The target was a DUF1652 domain-containing protein from Pseudomonas: MEIPYPLFKELVEDEFQGMSCHCALNQDRTATLAFRLNDPKRTAYEIPAIDFASASYWDLSLLIIDLRNHLEAVEAHASLRLSA

The starting antibody Fv, with heavy (HC) and light (LC) chains each numbered sequentially, was: VH: DVQLQESGPSLVKPSQTLSLTCSVTGDSILKGAWSWIRKFPGNRLEYMGYVFYKDIIDYNPSLKSRISITRDTSKNQYYLDLNSVTTEDTATYYCANAAGIYWGQGTLVTVSA VL: DIVLTQSPATLSVTPGNSVSLSCRASQSISNYLHWYQQKSHESPRLLIKYASQSLSGIPSRFSGSGSGTDFTLSINSVETEDFGMYFCQQTRSNDLTFGGGTKLEIK

Predicted starting complex, target first:
């Protein structure tokens, strides 16, 4: 069963609400996620071309965990550079 | 630190309902997918089902007629009910997050007269 | 219904040698194949996700390969802590399935 885009959009925007996550559907039916990093300049960050539709809900849960870990690493690097 | 812990009876009689609770700490069960998996004598693993965001549920087709998975987000717990058990349901039951990263310690449930 | 067939059922190895464990899918599952380790009296542990991606903290001697229907878990220079059960799992569909397992034991 394919993951509906409205469900995916709601899930990721809820999960990353604190980073102002916006999910947009691409023409090829992948998704692009846009975030604002938590820094003084509110730096934009994008993750393009996420294939959310051809997997199980299990894979979607793993994707969310992977996204969180990735974004936490990106924010940590931005914060360290700003404090230097 | 995400931790999962199974609780429930260790002995169930045939034809009764097996009921287990998974208590989760360190993360909210409101989001993501939370599963039940069992390991039979002989080391075969079986996914039983999971509850996902917005109470979306997916059951193993072989169990669909007698399984129920529910959750209580206010207690951060989710539950397994397996109806009409037989001795072939004797197994170690695990709760785990969907990614298979966090597992409970497992609880042996024996179905015996 | 996607069946995963693991072989061999048991693999005896002397520590220091390398081994390969096989998992074959009954139909193409692309790269939606994951490998777990389960030692005695422990819960399963995810080693490799999506055929070849190692999780953080997994020793580099573990690696995965394959796509489609044929997948391999390789353990380079087996250590004594590596003995136990190894399972593959597919998540290509919501009807999630495990392979029957390979027992890795000391020769």
């Amino acid at each position: 069963m394919e993951i509906p885009y409205p469900l995916f959009k709601e899930l990721v925007e809820d999960e990353f609400q604190g980073m102002s996550c916006h999910c947009a559907l691409n023409q090829d039916r992948t998704a692009t996620l846009a975030f604002r990093l938590n820094d003084p300049k509110r730096t934009a960050y994008e993750i393009p071309a996420i294939d959310f539709a051809s997997a199980s809900y299990w894979d979607l849960s793993l994707l969310i965990i992977d996204l969180r870990n990735h974004l936490e690493a990106v924010e940590a690097h931005a914060s360290l550079r700003l404090s230097a | 630190d995400v931790q999962l812990q199974e609780s429930g009876p260790s002995l169930v009689k045939p034809s009764q309902t097996l009921s287990l609770t998974c208590s989760v700490t360190g993360d909210s069960i409101l989001k993501g997918a939370w599963s039940w998996i069992r390991k039979f004598p002989g080391n075969r693993l079986e996914y039983m089902g999971y509850v996902f965001y917005k109470d979306i549920i997916d059951y193993n087709p072989s169990l669909k007629s007698r399984i129920s998975i529910t959750r209580d987000t206010s207690k951060n717990q989710y539950y397994l009910d397996l109806n009409s058990v037989t001795t072939e349901d004797t197994a170690t039951y695990y709760c785990a997050n969907a990614a298979g990263i966090y597992w409970g310690q497992g609880t042996l449930v024996t179905v015996s007269a | 219904d996607i069946v995963l067939t693991q072989s061999p059922a048991t693999l005896s190895v002397t520590p220091g040698n390398s081994v390969s464990l096989s998992c074959r899918a009954s139909q193409s599952i692309s790269n939606y194949l994951h490998w777990y380790q389960q030692k005695s009296h422990e819960s399963p542990r995810l080693l490799i996700k999506y055929a070849s991606q190692s999780l953080s903290g997994i020793p580099s001697r573990f690696s995965g390969s394959g796509s489609g229907t044929d997948f391999t878990l390789s353990i380079n220079s087996v250590e004594t802590e590596d003995f136990g059960m190894y399972f593959c799992q597919q998540t290509r569909s919501n009807d999630l399935t495990f392979g029957g397992g390979t027992k890795l034991e000391i020769k």

All structures and effects on binding described here were predicted by computation, and none was measured.

The first mutant was HC I29V/D58N, in CDR-H1 and CDR-H2, where neither original residue made steady contact with the target. It ranked better and became the parent sequence. The new residues did not engage the target either, so the contacts left the gain unexplained.

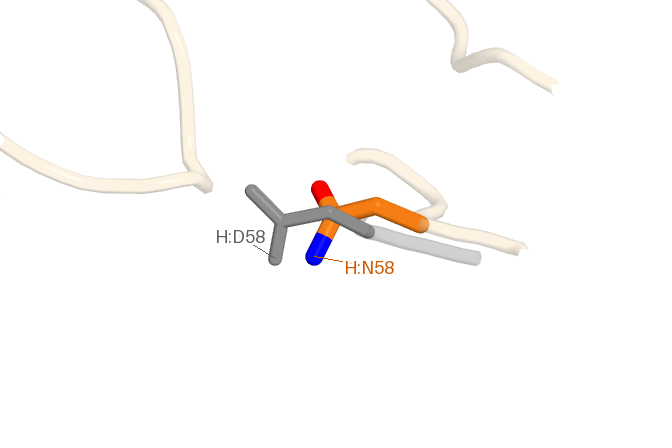
HC D58N, with no target residue near enough to draw; close-ups show the old side chain in gray, the new one in orange and target residues in blue. Each close-up shows one of several predicted models, with close polar atoms joined by dashes; only those that persist from model to model count as bonds in the text.

HC Y53R was paired with LC Y32F. HC Y53, in CDR-H2, lay against target L7, E10 and L11 and hydrogen-bonded to D14, while LC Y32, in CDR-L1, touched target S54, A55 and D59. The calculation disfavored the pair. The arginine formed a salt bridge with target D14 but left L7 and E10, and neighboring HC K54 lost its salt bridge to E10. The phenylalanine kept only target D59. The new charge pair may not have repaid the lost packing.

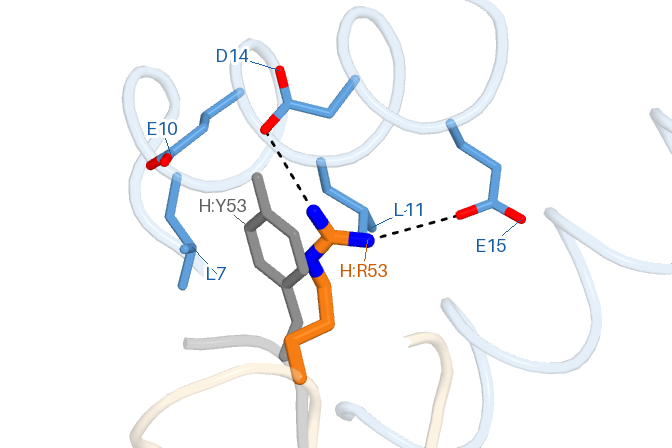
HC Y53R beside target L7, E10, L11, D14 and E15.

HC A98M/LC H34F changed two neighbors of target W58: HC A98, in CDR-H3, hydrogen-bonded to it through the backbone, and LC H34, in CDR-L1, rested against it. This mutant ranked worse. The methionine touched target Y57 and W58, and the phenylalanine W58 and L62, but the backbone hydrogen bond disappeared, as did one from LC T91 to target D59. The added bulk probably disturbed these polar contacts.

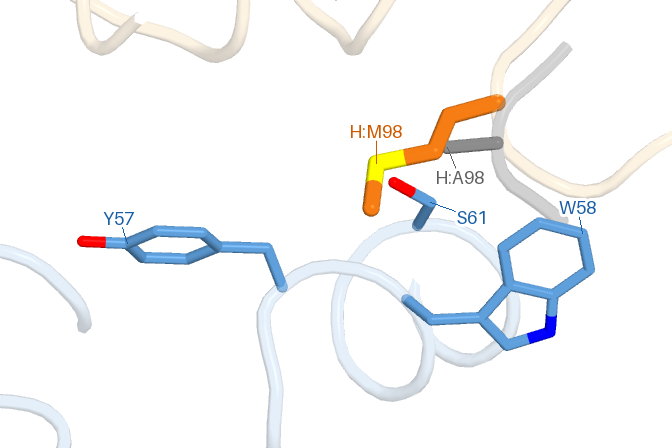
HC A98M with target Y57, W58 and S61.

LC L96M replaced a CDR-L3 leucine that also contacted target W58. The ranking was essentially unchanged, and the parent sequence was kept. Methionine preserved the contact, apparently an adequate hydrophobic substitute, although LC T91 lost its hydrogen bonds to target S56 and D59.

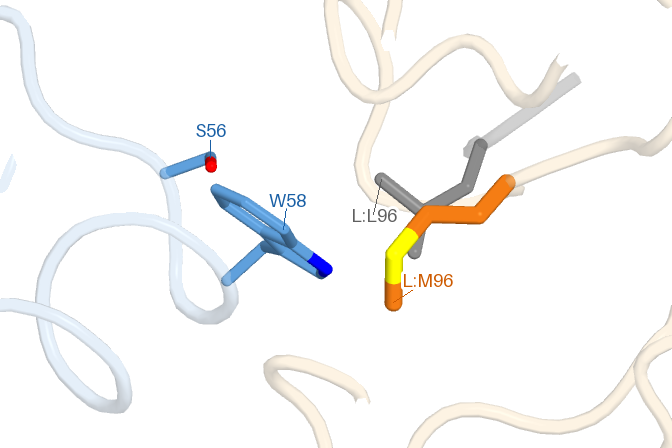
LC L96M near target S56 and W58.

In CDR-H3, HC A99Y/G100M enlarged an alanine that sat against target S61 and L62 and a glycine that only grazed W58. The change was predicted to destabilize the complex. The tyrosine retained target L62 and the methionine met W58, but HC I101 came away from target I65, and LC H34 from W58. This short loop may have lacked room for two large side chains.

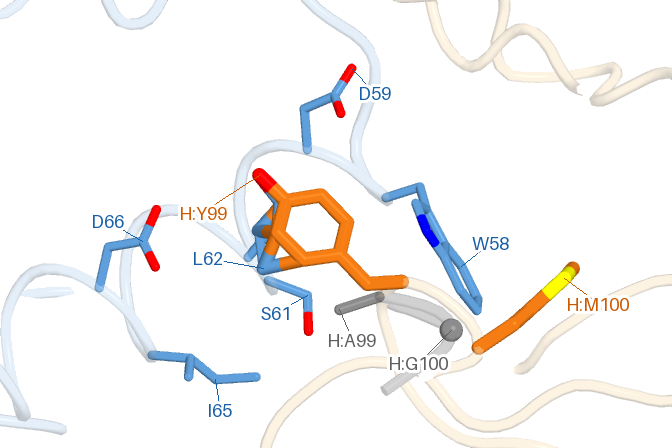
HC A99Y/G100M among target W58, S61, L62 and I65.

HC F52L/LC H34N altered the CDR-H2 phenylalanine lying on target Y57 and L60, along with the histidine against W58. It ranked far worse. The leucine no longer reached target L60, the asparagine scarcely met W58, and LC Y50 lost its hydrogen bond to target D59. Removing two rings likely left this hydrophobic surface poorly covered, though their separate costs were unknown.

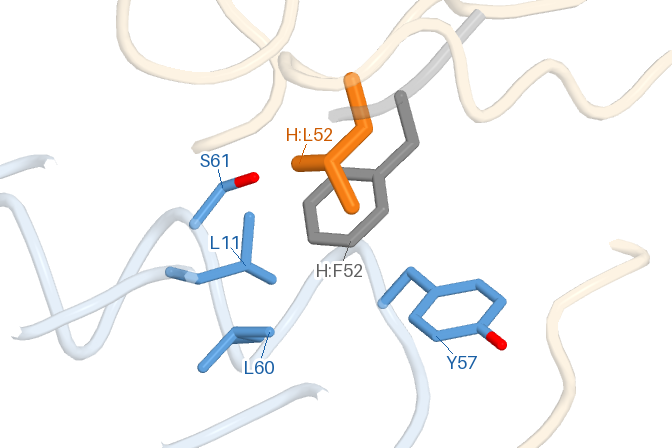
HC F52L with target L11, Y57, L60 and S61.

HC A99I revisited, on its own, the alanine against target S61 and L62. The calculation disfavored it. Isoleucine kept target L62 and gained W58 but, like the earlier tyrosine, gave up S61. Both results suggested that a small residue fitted best here.

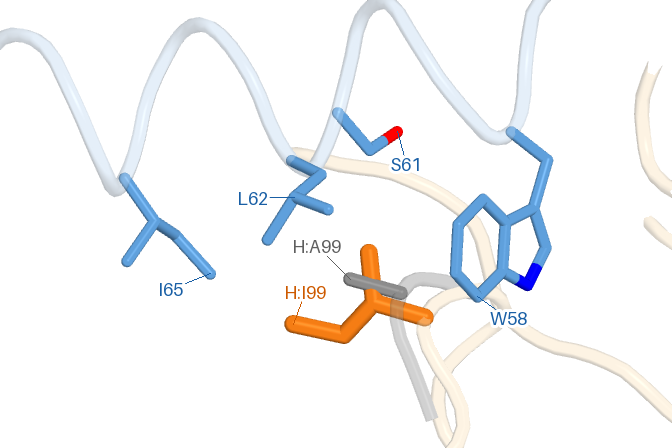
HC A99I among target W58, S61, L62 and I65.

HC G32S added a small polar side chain in CDR-H1, where the glycine only brushed target S61. The calculation was indifferent, and the mutation was not kept. Serine made the same marginal contact, presumably being too short to reach anything more.

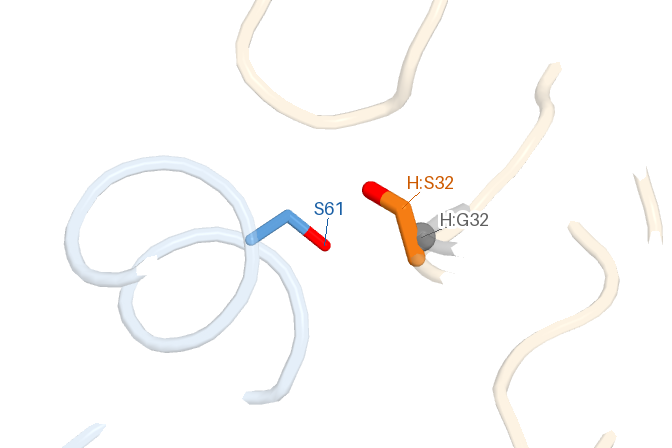
HC G32S near target S61.

Two CDR-H2 residues changed in HC Y50R/I56V. Both had rested on target Y57, and the isoleucine also on L7. This mutant was strongly disfavored. It could not be placed reliably on the target, so its contacts were unknown. Putting a charge beside the target Y57 ring while trimming a hydrophobic neighbor was a plausible cause.

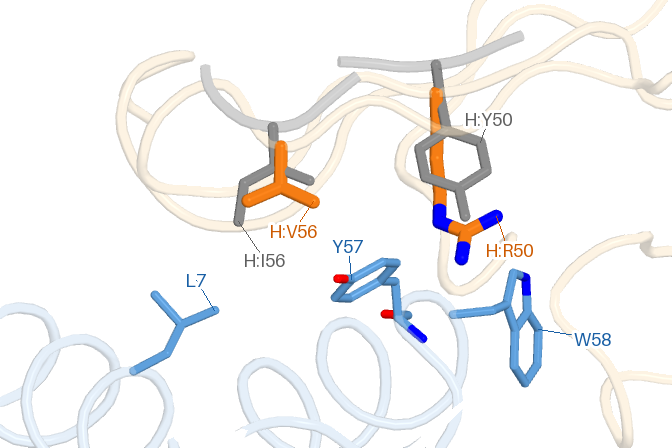
HC Y50R/I56V with target L7, Y57 and W58.

HC A33L lengthened a CDR-H1 alanine that made only glancing contact with target S61. It was predicted to stabilize the complex and was carried into the parent sequence. The leucine reached target Y57, although HC A99 lost contact with S61. It probably filled spare space beside the aromatic ring with nonpolar surface.

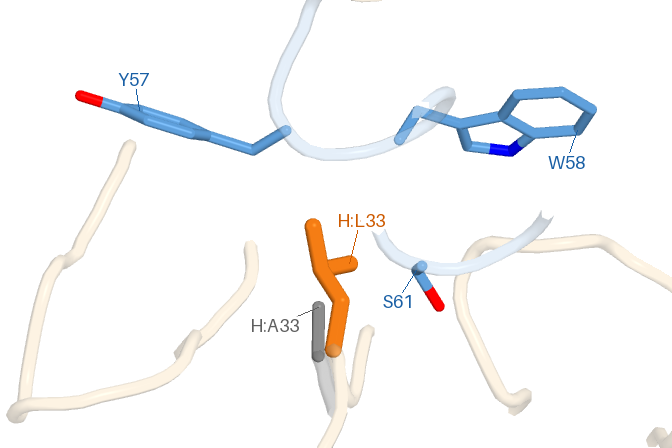
HC A33L with target Y57, W58 and S61.

HC L33P then replaced that leucine against target Y57. The mutant ranked far worse. Proline still touched target Y57 and added S61, so the contacts alone did not account for the drop. Its constrained backbone and missing amide hydrogen may have suited this position poorly.

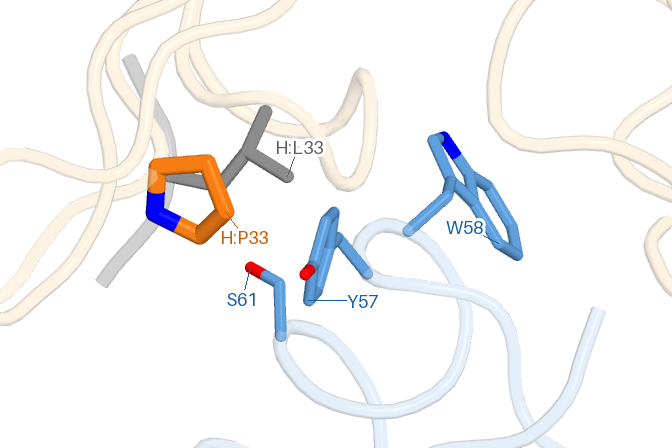
HC L33P beside target Y57, W58 and S61.

HC K54G/LC Y32A removed two side chains. The CDR-H2 lysine formed a salt bridge with target E10, and the tyrosine hydrogen-bonded to target S54 and leaned on D59. The mutant ranked about level with the parent sequence, which was retained. Neither replacement held a steady contact, suggesting that these interactions contributed little, perhaps because water competed for them.

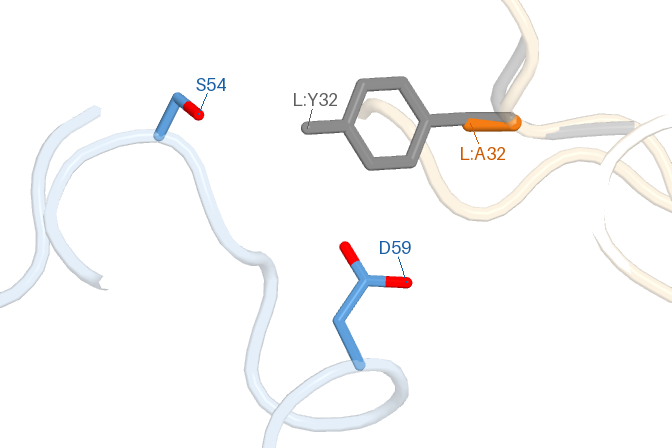
LC Y32A near target S54 and D59.

In HC K31Y/Y53R, the original CDR-H1 lysine had hydrogen-bonded to the backbone of target D14 and touched E15. HC Y53 had covered target L7, E10, L11 and D14, with hydrogen bonds to D14 and the E10 backbone. The calculation disfavored the combination. The new tyrosine kept only target E15, while the arginine touched L11 and formed a salt bridge with E15. Again, a charge pair seemed a poor exchange for broad packing and hydrogen bonds.

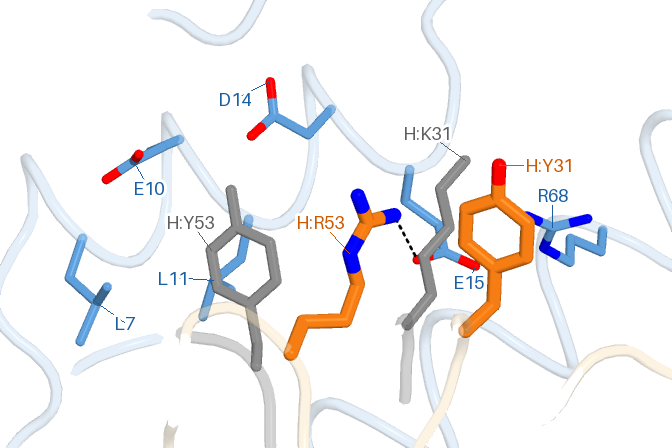
HC K31Y/Y53R with target L7, E10, L11, D14 and E15.

HC K31W/Y53T changed the same two residues along the target helix running from L7 to E15. It ranked worse. Tryptophan touched only target E15 and threonine only L11, although HC K54 picked up a salt bridge with target D14. Every mutant lacking HC Y53 had lost ground, consistent with a need for both its ring and its hydroxyl, but that position was never changed alone.

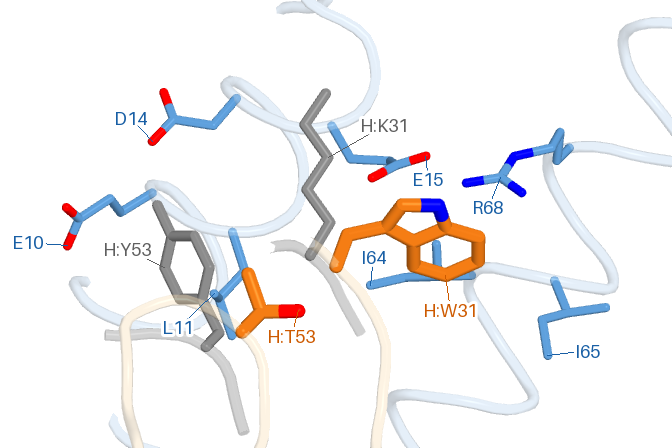
HC K31W/Y53T with target E10, L11, D14 and E15.

HC G32L/I101L combined a change at the CDR-H1 glycine, by now without steady target contact, with one at the CDR-H3 isoleucine against target I65. The calculation favored this mutant, and it became the parent sequence. HC L32 settled against target S61, I64 and I65, HC L101 kept I65, and HC K31 gained salt bridges with target D14 and E15. Reaching a hydrophobic patch that serine had missed was an attractive explanation, but the two mutations were not separated.

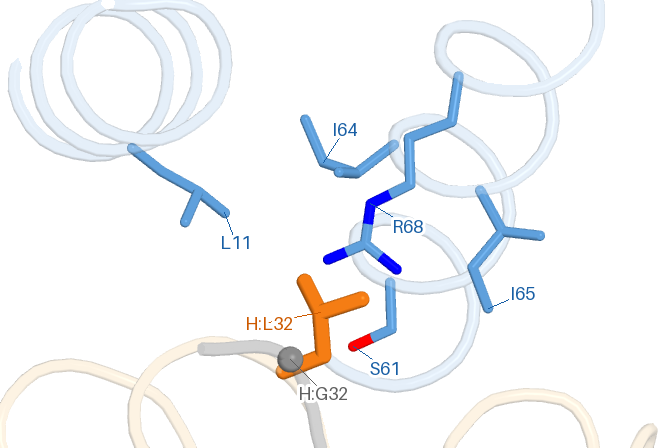
HC G32L with target L11, S61, I64, I65 and R68.

HC I56W/LC L96M replaced the isoleucine on target Y57 and the leucine on W58. It was predicted to destabilize the complex markedly. Both contacts survived and the tryptophan also reached target L7, but HC K31 lost its backbone hydrogen bond to target D14 and its packing on D14 and E15. Since LC L96M alone had been neutral in an earlier parent sequence, the tryptophan was the likelier cause, perhaps by shifting the heavy chain on the target.

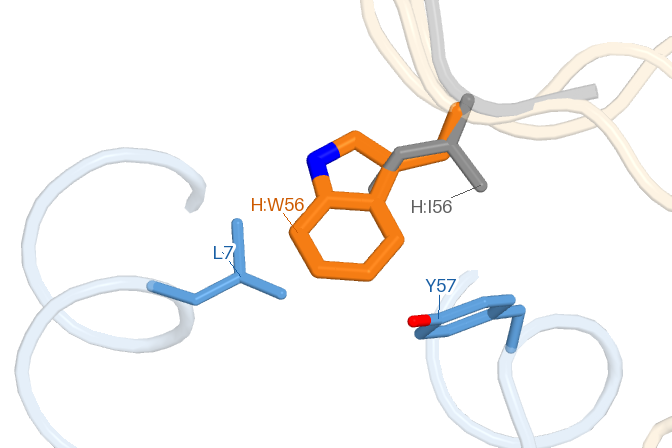
HC I56W beside target L7 and Y57.

LC Y32H/L96F changed the tyrosine against target A55 and D59 and the leucine against W58. The ranking hardly moved, and the parent sequence stood. Histidine hydrogen-bonded to target D59 and phenylalanine stayed on W58, while HC K31 lost its salt bridge with target D14. Both light-chain positions again appeared tolerant.

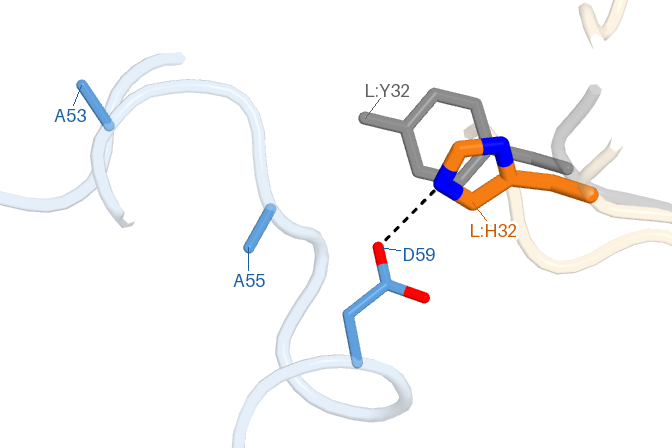
LC Y32H with target A53, A55 and D59.

The best design overall carried HC I29V/G32L/A33L/D58N/I101L and an unchanged light chain. It ranked far better than the start, with moderate confidence in its predicted interface.

Its sequence was: VH: DVQLQESGPSLVKPSQTLSLTCSVTGDSVLKLLWSWIRKFPGNRLEYMGYVFYKDIINYNPSLKSRISITRDTSKNQYYLDLNSVTTEDTATYYCANAAGLYWGQGTLVTVSA VL: DIVLTQSPATLSVTPGNSVSLSCRASQSISNYLHWYQQKSHESPRLLIKYASQSLSGIPSRFSGSGSGTDFTLSINSVETEDFGMYFCQQTRSNDLTFGGGTKLEIK

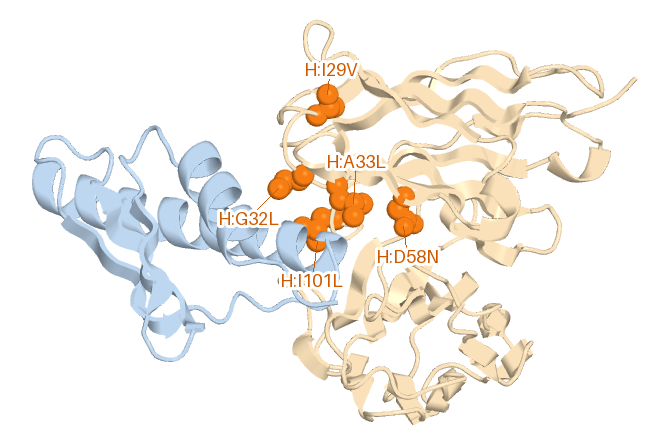
The final complex, with the target in pale blue, the binder in pale orange and side chains that differ from the start as orange spheres.

Taken together, the predictions favored close hydrophobic packing on the target helix from Y57 to I65. The preferred arrangement had aromatic HC Y50 and F52 and aliphatic HC L33 and I56 around target Y57, with HC L32 and L101 covering the I64/I65 patch. Target W58 was best met by LC H34, a small residue at HC 99 and a hydrophobic one at LC 96. Hydrogen bonds from LC Y50 and T91 to target D59 bordered this core. On the other target helix, the predictions favored HC Y53 across L7, E10 and L11, and HC K31 beside acidic D14 and E15, whereas HC K54 and LC Y32 appeared dispensable.

The clearest things to avoid were proline at HC 33 and a bulky residue at HC 99. Mutants that enlarged HC 98 or 100, put tryptophan at HC 56, or removed the rings at HC 50, 52, 53 or LC 34 were also disfavored, although each carried a second mutation. Added size was predicted to help where there seemed to be space to fill, as in CDR-H1, and extra contacts alone did not ensure a better ranking.